Antibody Fv variants against a bacterial UspA domain-containing protein

Target, a UspA domain-containing protein from bacteria: MKILVGYDGTNAAKEALNLVKMHAKSFGATVDIVTSMEKGTENERERIEQAERGLEWAKSLFEDDNLECNTHLLIRGLAPGEDLVQFAEENQVDEIVVGVKRRSKVGKLLMGSTAQFIILQASCPVVSVK

Starting Fv (H: heavy chain, L: light chain, each numbered sequentially): VH: QVQLQESGPGLVKPSETLSLTCTVSGFSIRGSEWHWVRQAPGKGLEWLGVIKSSGRTNYNTPFTSRLTISVDTSKNQFSLKLSSVTAADTAVYYCARYYNNSLQHWGQGTLVTVSS VL: EIVLTQSPDFQSVTPKEKVTITCRASQSIGYMLHWYQQKPDQSPKLLIKHTLLLHSGIPSRFSGSGSGTDFTLTINSLEAEDAATYYCQQSISTPYTFGQGTKLEIK

A model of the two together, with the target as the first chain:
């Protein structure tokens, strides 16, 4: 079993990592941690370095439990939702886990465009974590 | 520390099958992408193919009918079979680990000569 | 298939000089380009990943630049140990491909 988790450094993404750790232990699954970056116009070296450090930190959460985990930084001209869905297809991912943020204080949960795209377009189960 | 070591016959007869094994130590073969790359004498690097931890393979176009890459998780090994070899398949064969978006760890390489 | 074309094929260089090697992709590959060094009778060694990011343990005289289709590897002050063949490699899509190589020799 292979679990994909999208990671962007947000608190919601960090909570998604905690869930993936629990699922990976329970199922004996391997984990792919994916950061998708769109091209920027400034400070590209710093942004890439920061993304690599974030992935290294995220991977470290799985090392103490002897879990098999790989990280992937994708900078290939795709929007993050498209990138994660394409990666999941390319790698035969069994489950995608994404962090979602609350967007409304009036009791409605509004979903960001990245999470919405993944939920609608992925061919495997998607688990959202808030 | 990840270490990769190629092993197999150094001489293969034309029309036979070239068979190599890469033994991985210091790290589990699960959760990584495992590649074969070759280099003919005096020539550049040529990517042959990859096996992903899921077991899915992708082969370079000229090799799709002749190449098989497989993994044996119980032995922490992955392997290459190239059928119907000719002198053009004489090369140094490298196994490599694709990790953090690059071919970061490489075996020492093993020369395979295709000759009568 | 994405073709990577390096220039020059060969360069004879003097120590302490700045060396520039180029790699051109047949289509845009974003930042998904990596540089490798190969010394005679040795395995390739990763120098730079994602166009810009120096791999751990690689001397700071090495740097990378570019994006899209045009990429450059720079050695700011060449040392004798830098005599090697250099390859670019793209990872945006399979089949992954290498440039044909650039051989640097010391004068």
């Amino acid at each position: 079993m292979k679990i994909l988790v999208g990671y962007d450094g947000t608190n919601a993404a960090k909570e998604a990592l905690n869930l993936v750790k629990m699922h990976a232990k329970s199922f004996g699954a391997t984990v792919d941690i994916v950061t998708s970056m769109e091209k920027g116009t400034e400070n590209e070296r710093e942004r890439i370095e920061q993304a690599e450090r974030g992935l290294e930190w995220a991977k470290s959460l799985f090392e103490d439990d002897n879990l098999e985990c790989n990280t992937h930084l994708l900078i290939r001209g795709l929007a993050p939702g498209e990138d994660l869905v394409q990666f999941a297809e390319e790698n035969q991912v069994d489950e995608i886990v994404v962090g979602v943020k609350r967007r409304s204080k009036v009791g409605k949960l509004l979903m960001g465009s990245t999470a919405q795209f993944i939920i609608l377009q992925a061919s495997c189960p998607v688990v959202s974590v808030k | 520390q990840v270490q990769l070591q190629e092993s197999g016959p150094g001489l293969v007869k034309p029309s036979e099958t070239l068979s190599l094994t890469c033994t991985v130590s210091g790290f589990s073969i699960r959760g990584s992408e495992w590649h074969w790359v070759r280099q003919a004498p005096g020539k550049g690097l040529e990517w042959l193919g990859v096996i992903k931890s899921s077991g899915r393979t992708n082969y370079n176009t000229p090799f799709t009918s002749r190449l098989t890459i497989s993994v044996d998780t119980s032995k922490n090994q992955f392997s290459l079979k190239l059928s119907s070899v000719t002198a053009a398949d004489t090369a140094v064969y490298y196994c490599a680990r694709y990790y953090n978006n690059s071919l970061q760890h490489w075996g020492q390489g093993t020369l395979v000569t295709v000759s009568s | 298939e994405i073709v990577l074309t390096q220039s020059p094929d060969f360069q004879s260089v003097t120590p302490k000089e700045k060396v520039t090697i180029t790699c051109r992709a047949s289509q845009s590959i974003g930042y998904m380009l990596h540089w490798y060094q190969q010394k005679p009778d040795q395995s390739p060694k990763l120098l730079i990943k994602h166009t810009l990011l120096l791999h751990s343990g690689i001397p700071s005289r090495f740097s990378g630049s570019g994006s899209g289709t045009d990429f450059t590897l720079t050695i700011n002050s060449l040392e004798a140990e830098d005599a090697a063949t250099y390859y670019c490699q793209q990872s945006i899509s399979t089949p992954y491909t290498f440039g044909q190589g650039t051989k640097l020799e010391i004068k």

All structures and binding outcomes below were predicted from modeled interfaces, and none was measured.

1. The starting Fv served as the first incumbent, and this design changed H:Lys52 to Tyr and L:Tyr96 to Leu. In CDR-H2, the lysine had hydrogen-bonded to target Asn91 and the backbone of Glu90, while the CDR-L3 tyrosine had no consistent target contact. The variant's predicted engagement with the target likely remained steady, and the incumbent stayed. H:Tyr52 only grazed Glu90 and Asn91, and L:Leu96 found no lasting partner. The lysine's hydrogen bonds appeared dispensable, unless the two changes offset each other.

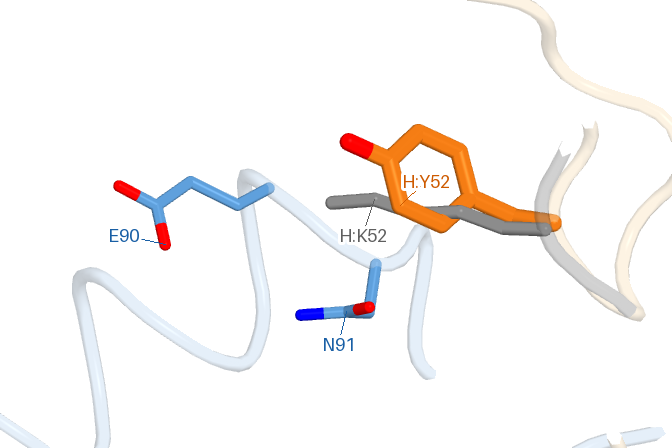
H:Lys52 to Tyr beside target Glu90 and Asn91, with the old side chain in gray, the new one in orange and target residues in blue. Throughout, dashed lines are the polar contacts of just the one model drawn; the text follows the consensus of the predictions, so the two can differ.

2. This design changed H:Ser32 to Lys and L:Leu52 to Asp. The CDR-H1 serine had brushed target Asn70, and the CDR-L2 leucine had rested against Glu44 and Arg45 on a target helix, with its backbone hydrogen-bonded to Arg45. With these changes, computed binding came out far weaker than for the incumbent, and neither was kept. No reliable complex emerged, so there were no new contacts to read. A short carboxylate would plausibly lose the leucine's packing and be repelled by Glu44, although the added lysine could also have contributed.

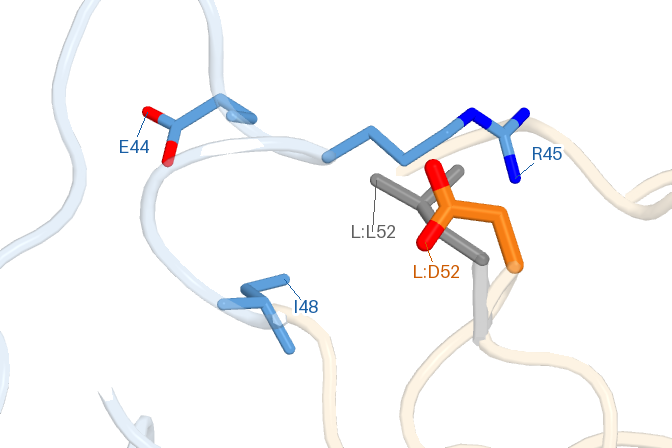
L:Leu52 to Asp, overlaid on the incumbent's pose, with target Glu44, Arg45 and Ile48.

3. H:Arg30 to Asn was paired with H:Lys52 to Tyr. The CDR-H1 arginine had lain against target Glu68, and the lysine had hydrogen-bonded to Asn91 and the Glu90 backbone. As modeled, the variant probably bound the target worse than the incumbent, and it was set aside. H:Asn30 hardly reached target Thr30 and Glu68, H:Tyr52 only skimmed Asn91, and L:His50 lost its packing against Ile75. Since H:Tyr52 had been tolerated in design 1, the likelier cause was the removal of a long, positive side chain from beside Glu68.

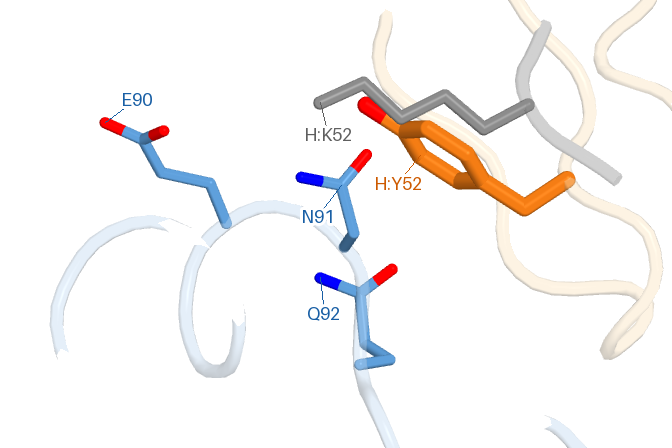
H:Lys52 to Tyr with target Glu90, Asn91 and Gln92.

4. The changes were H:Arg30 to Tyr and L:Leu52 to Glu. The arginine had contacted target Glu68, and the leucine had leaned on Glu44 and Arg45. Predicted affinity showed a large decline from the incumbent, which was retained. The variant could not be placed on the target with confidence. An acid beside Glu44 was again a plausible cause, but the loss of the arginine was also suspect, and the effects could not be separated.

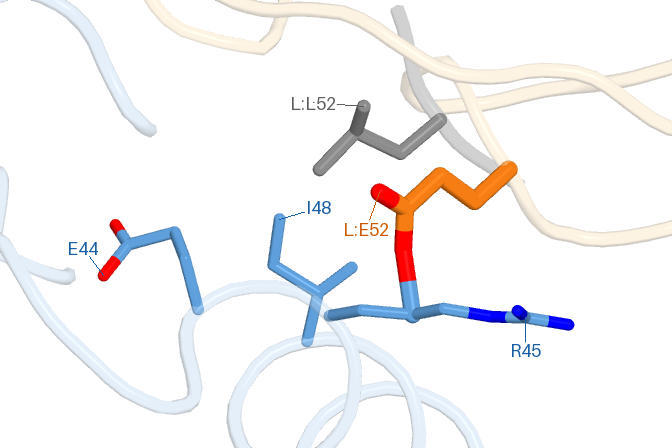
L:Leu52 to Glu with target Glu44, Arg45 and Ile48.

5. This design combined L:Ile29 to Tyr with L:Leu52 to Glu. The CDR-L1 isoleucine had made only marginal contact with target Ile75, whereas the leucine had packed against Glu44 and Arg45. The variant's modeled engagement likely faded sharply relative to the incumbent, and both changes were dropped. Again the binding geometry was unresolved. Every design with an acid at L:52 had fared this way, whatever its companion change, which implicated the acid without isolating it. A bulky tyrosine might also have distorted CDR-L1.

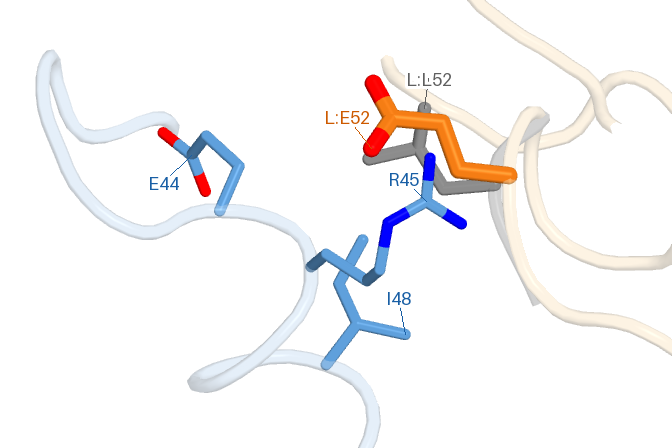
L:Leu52 to Glu, superposed on the incumbent's pose, with target Glu44, Arg45 and Ile48.

6. The single change was H:Asn101 to Ser, in CDR-H3. The asparagine had packed against His72 and Leu73 on a target strand and hydrogen-bonded to the Leu73 backbone. With serine, predicted binding came out far stronger than for the incumbent, and this design took its place. H:Ser101 kept the bond to Leu73 and engaged the Thr71 backbone through both its hydroxyl and its own backbone. The smaller side chain probably let the loop settle closer to the strand's exposed polar groups. Elsewhere, H:Arg30 gained contacts with target Gly28 and Thr30, and the H:Tyr98 backbone bonded to Asn70, while L:His50 lost packing against Ile75 and L:Leu52 against Glu44.

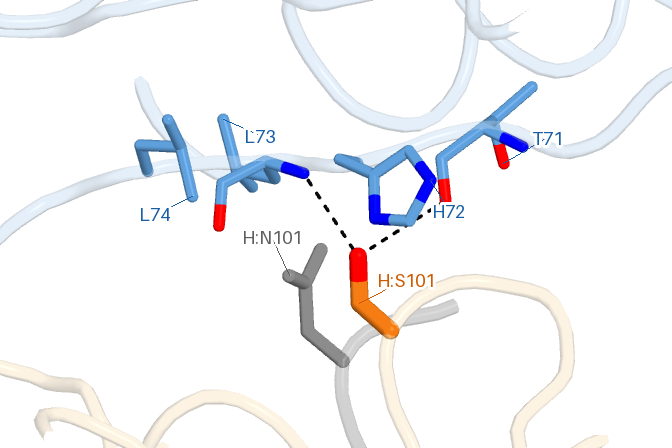
H:Asn101 to Ser with target Thr71, His72, Leu73 and Leu74.

7. On the new incumbent, H:Asn100 to Trp was combined with L:Leu53 to Ile. The CDR-H3 asparagine had hydrogen-bonded to target Lys59 and Thr71 and, through its backbone, to Asn70. The CDR-L2 leucine had sat against helix residues Ile48, Glu49 and Glu52. The variant was predicted to bind the target much worse and was not kept. H:Trp100 lay against target Glu56 without the asparagine's bonds, and H:Ser101 lost its backbone pairing with Thr71. Because L:Ile53 retained the leucine's partners, disruption of the polar CDR-H3 contacts by the large indole seemed the better explanation.

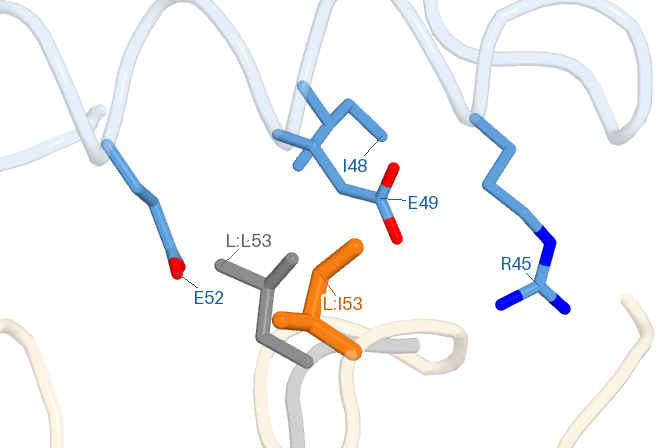
L:Leu53 to Ile with target Arg45, Ile48, Glu49 and Glu52.

8. This design changed H:Glu33 to Asp in CDR-H1 and H:Tyr98 to Gln in CDR-H3. The glutamate had grazed target His72 and Asn91, and the tyrosine's backbone had hydrogen-bonded to Asn70. Computed affinity showed an improvement over the incumbent, and both changes were carried forward. Each new residue only brushed Asn70 and His72, so their own contacts did not explain the gain. Smaller side chains may have let the heavy chain reseat, as H:Lys52 and H:Ser54 gained bonds to the backbones of target Glu90 and Asn91, respectively. The gain came even though H:Arg97 approached the similarly charged Lys59, H:Asn100 lost its bonds to Lys59 and Asn70, and H:Ser101 lost its backbone pairing with Thr71.

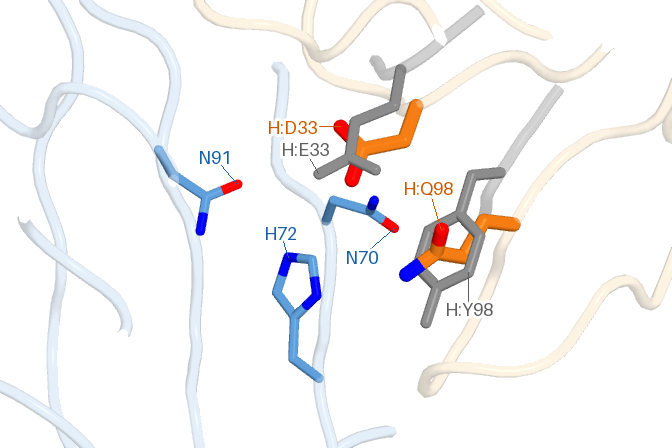
H:Tyr98 to Gln and H:Glu33 to Asp with target Asn70, His72 and Asn91.

9. The single change was L:Met32 to Trp, in CDR-L1. The methionine had nestled against target Leu74, Ile75 and Arg76. Predicted engagement likely fell far below the incumbent's, and the change was discarded. No trustworthy bound arrangement was obtained. The loss belonged to this substitution alone, presumably because a broad, rigid ring could not fit where the slender, flexible methionine had lain.

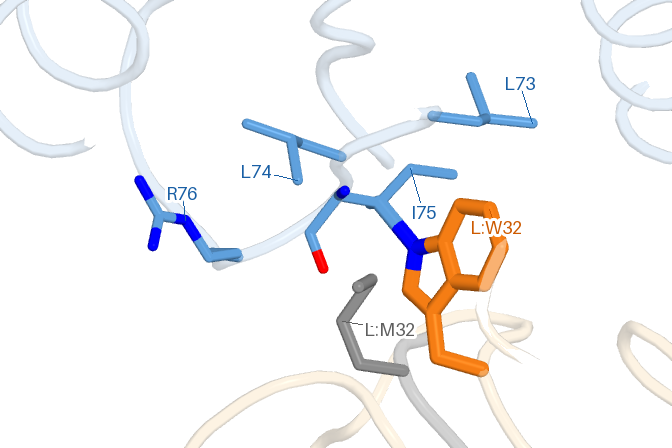
L:Met32 to Trp with target Leu73, Leu74, Ile75 and Arg76.

10. This design changed L:Gly30 to Ile in the same loop, where the glycine had scarcely met target Ile75. With isoleucine, modeled binding came out weaker than for the incumbent, so glycine stayed. L:Ile30 packed against target Lys39, Ile75 and Arg76, and some hydrogen bonds appeared elsewhere. However, L:Tyr31 lost its backbone pairing with Ile75, L:Met32 came off Arg76, and L:His50 came off Ile48. The branched side chain may have made its contacts by displacing better-placed neighbors, or restricted a loop shape that glycine allowed.

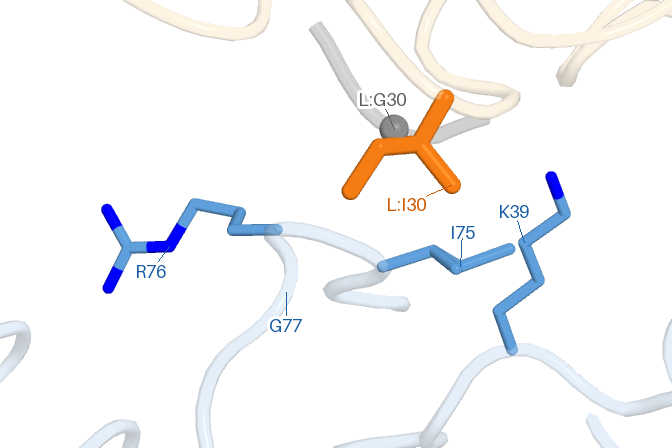
L:Gly30 to Ile with target Lys39, Ile75, Arg76 and Gly77.

11. H:Asp33 to Gln was paired with L:Tyr31 to Asn. The aspartate had lightly touched target Asn70 and His72. The CDR-L1 tyrosine had packed against Lys39, Glu44 and Ile75, pairing its backbone with that of Ile75. By prediction, the variant probably bound worse than the incumbent, and it was not adopted. H:Gln33 remained peripheral, while L:Asn31 kept the Ile75 contacts and bonded to the target Gly40 backbone but no longer covered Lys39 or Glu44. The Fv shifted, with H:Ser28 losing its bond to Glu68 and H:Arg30 leaving Gly28 and Thr30. Loss of the aromatic ring was a plausible trigger, though an effect of H:Gln33 could not be excluded.

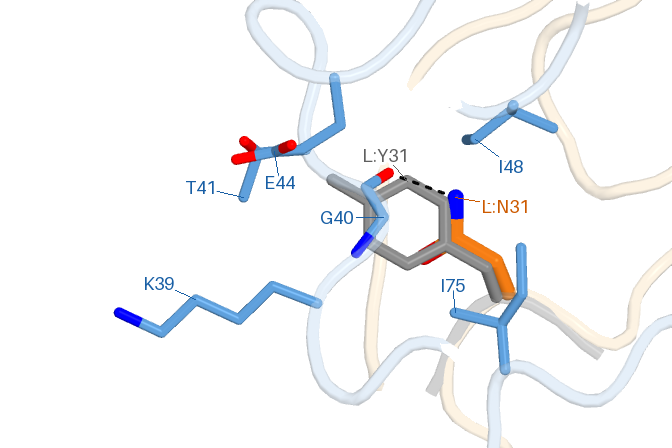
L:Tyr31 to Asn with target Lys39, Gly40, Thr41, Glu44, Ile48 and Ile75.

12. The changes were H:Lys52 to Tyr and L:Leu53 to Tyr. The lysine had bonded to the target Glu90 backbone and rested on Asn91, and the leucine had contacted Ile48, Glu49 and Glu52. Expected affinity showed a steep decline from the incumbent, and neither change was kept. H:Tyr52 only grazed Asn91, and L:Tyr53 stayed against the glutamates but lost Ile48. CDR-H3 gained contacts with target Asn70, but the bonds from H:Ser54 to Asn91 and from L:Tyr31 to Ile75 disappeared. Given design 1, a poor fit of the larger L:53 ring against the helix seemed the likelier cause.

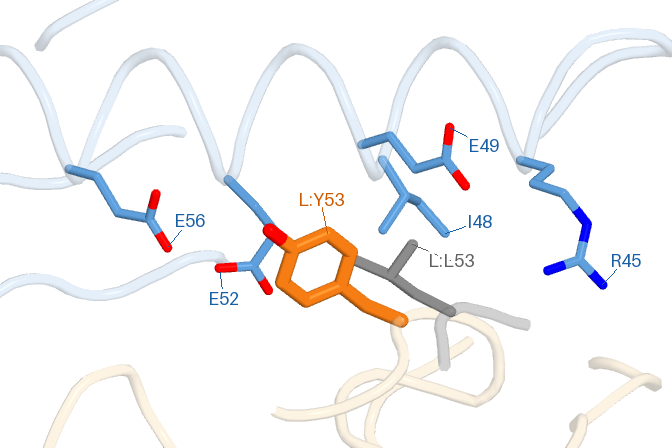
L:Leu53 to Tyr with target Arg45, Ile48, Glu49, Glu52 and Glu56.

13. The single change was L:Tyr31 to His. The tyrosine had covered target Lys39, Glu44 and Ile75 and paired with the Ile75 backbone. The variant's computed engagement likely held steady, and the incumbent remained. L:His31 preserved the packing against Lys39 and Ile75 and the backbone pairing, and it hydrogen-bonded to Glu44. The backbones of L:Leu52 and L:Gly64 also gained bonds to target Arg45. Alongside design 11, this suggested that a flat ring mattered more here than tyrosine specifically.

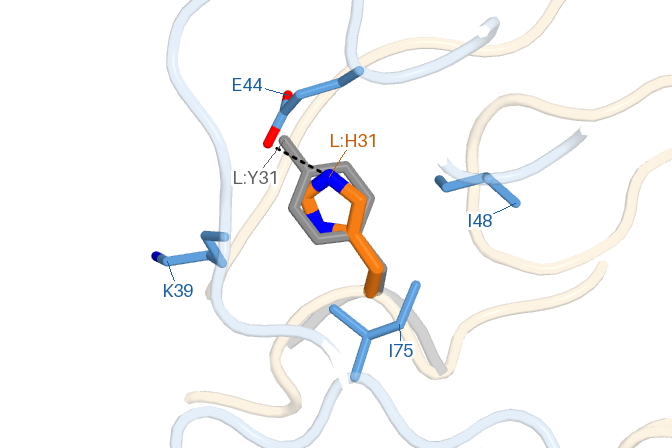
L:Tyr31 to His with target Lys39, Glu44, Ile48 and Ile75.

14. This design changed H:Ser102 to Arg and L:Ile92 to His. The CDR-H3 serine had no persistent target contact, and the CDR-L3 isoleucine had leaned on target Arg76. With these changes, predicted binding came out stronger than for the incumbent, and both were carried forward. H:Arg102 formed a salt bridge with target Glu52, while L:His92 kept the packing against Arg76 and added a hydrogen bond to its backbone. A long cation reaching the acidic helix and a polar group meeting exposed backbone could each have helped, and neither was tested alone.

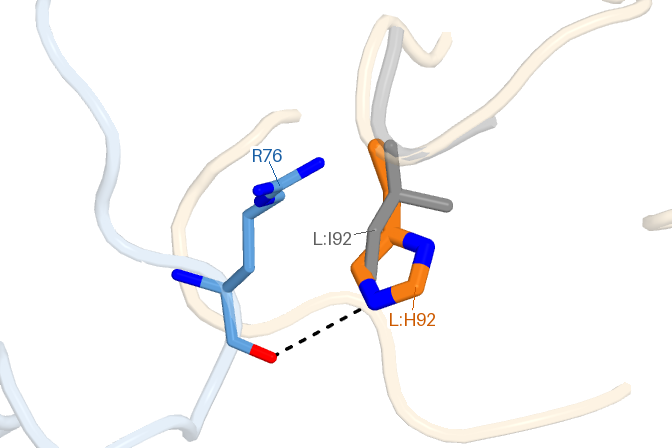
L:Ile92 to His with target Arg76.

15. H:Gly31 to Asn was paired with L:His92 to Gln. The CDR-H1 glycine had skimmed target Thr30, Glu68, Cys69 and Asn70, and the histidine had packed against Arg76 and bonded to its backbone. As modeled, the variant probably bound about as well as the incumbent, which stayed. L:Gln92 reproduced the histidine's contacts, and H:Asn31 settled against Glu68 and bonded to the Cys69 backbone. Those gains may have been offset by the hydrogen bonds that H:Ser28, H:Ser54 and H:Arg56 lost to target Glu68, Asn91 and Glu90, respectively.

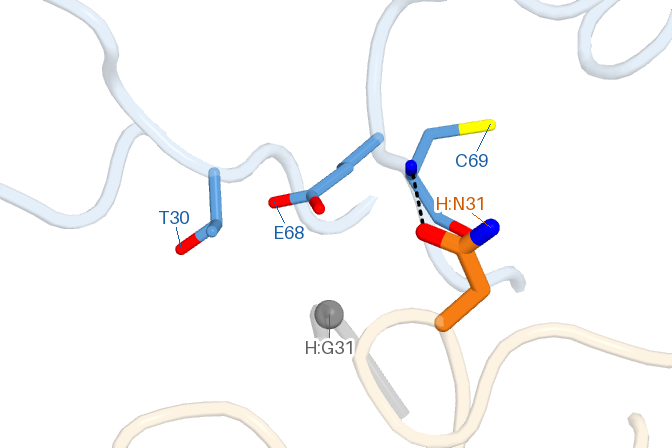
H:Gly31 to Asn with target Thr30, Glu68 and Cys69.

Design 14 ranked best overall, with predicted binding far stronger than that of the starting Fv and a confidently modeled interface. It carried H:Glu33 to Asp, H:Tyr98 to Gln, H:Asn101 to Ser, H:Ser102 to Arg and L:Ile92 to His.

Final sequence: VH: QVQLQESGPGLVKPSETLSLTCTVSGFSIRGSDWHWVRQAPGKGLEWLGVIKSSGRTNYNTPFTSRLTISVDTSKNQFSLKLSSVTAADTAVYYCARQYNSRLQHWGQGTLVTVSS VL: EIVLTQSPDFQSVTPKEKVTITCRASQSIGYMLHWYQQKPDQSPKLLIKHTLLLHSGIPSRFSGSGSGTDFTLTINSLEAEDAATYYCQQSHSTPYTFGQGTKLEIK

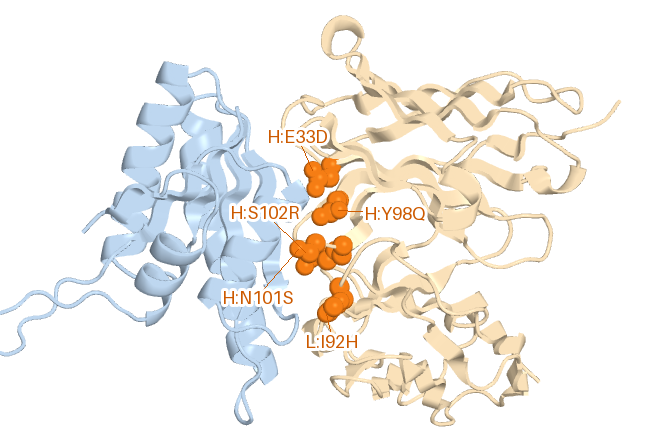
The whole final complex, with the target in pale blue, the binder in pale orange and side chains that differ from the start as orange spheres.

Against this target, the predictions favored compact polar residues along the Thr71 to Leu73 strand: Asn at H:100 and, most clearly, Ser at H:101. On the light chain, they favored leucines at L:52 and L:53 against the target helix around Arg45 and Ile48, a Tyr or His ring at L:31 over Lys39 and Ile75, and flexible Met at L:32 against Leu74 to Arg76. Positive side chains suited the target's acids, with H:Arg30 beside Glu68 and both H:Arg102 and framework L:Lys49 at Glu52. His or Gln at L:92 supplied a hydrogen bond to the Arg76 backbone, and Asp at H:33 with Gln at H:98 was favored as a pair. CDR-H2 covered target Glu89 to Gln92, though H:Lys52 appeared replaceable in the starting Fv.

The predictions disfavored added bulk at L:30 and L:32, each tested alone. On the less direct evidence of paired changes, they also disfavored acids at L:52, large aromatics at H:100 and L:53, and removal of H:Arg30 or the L:31 ring. Overall, they favored new contacts that left the existing fit against the target's strand and helix largely intact.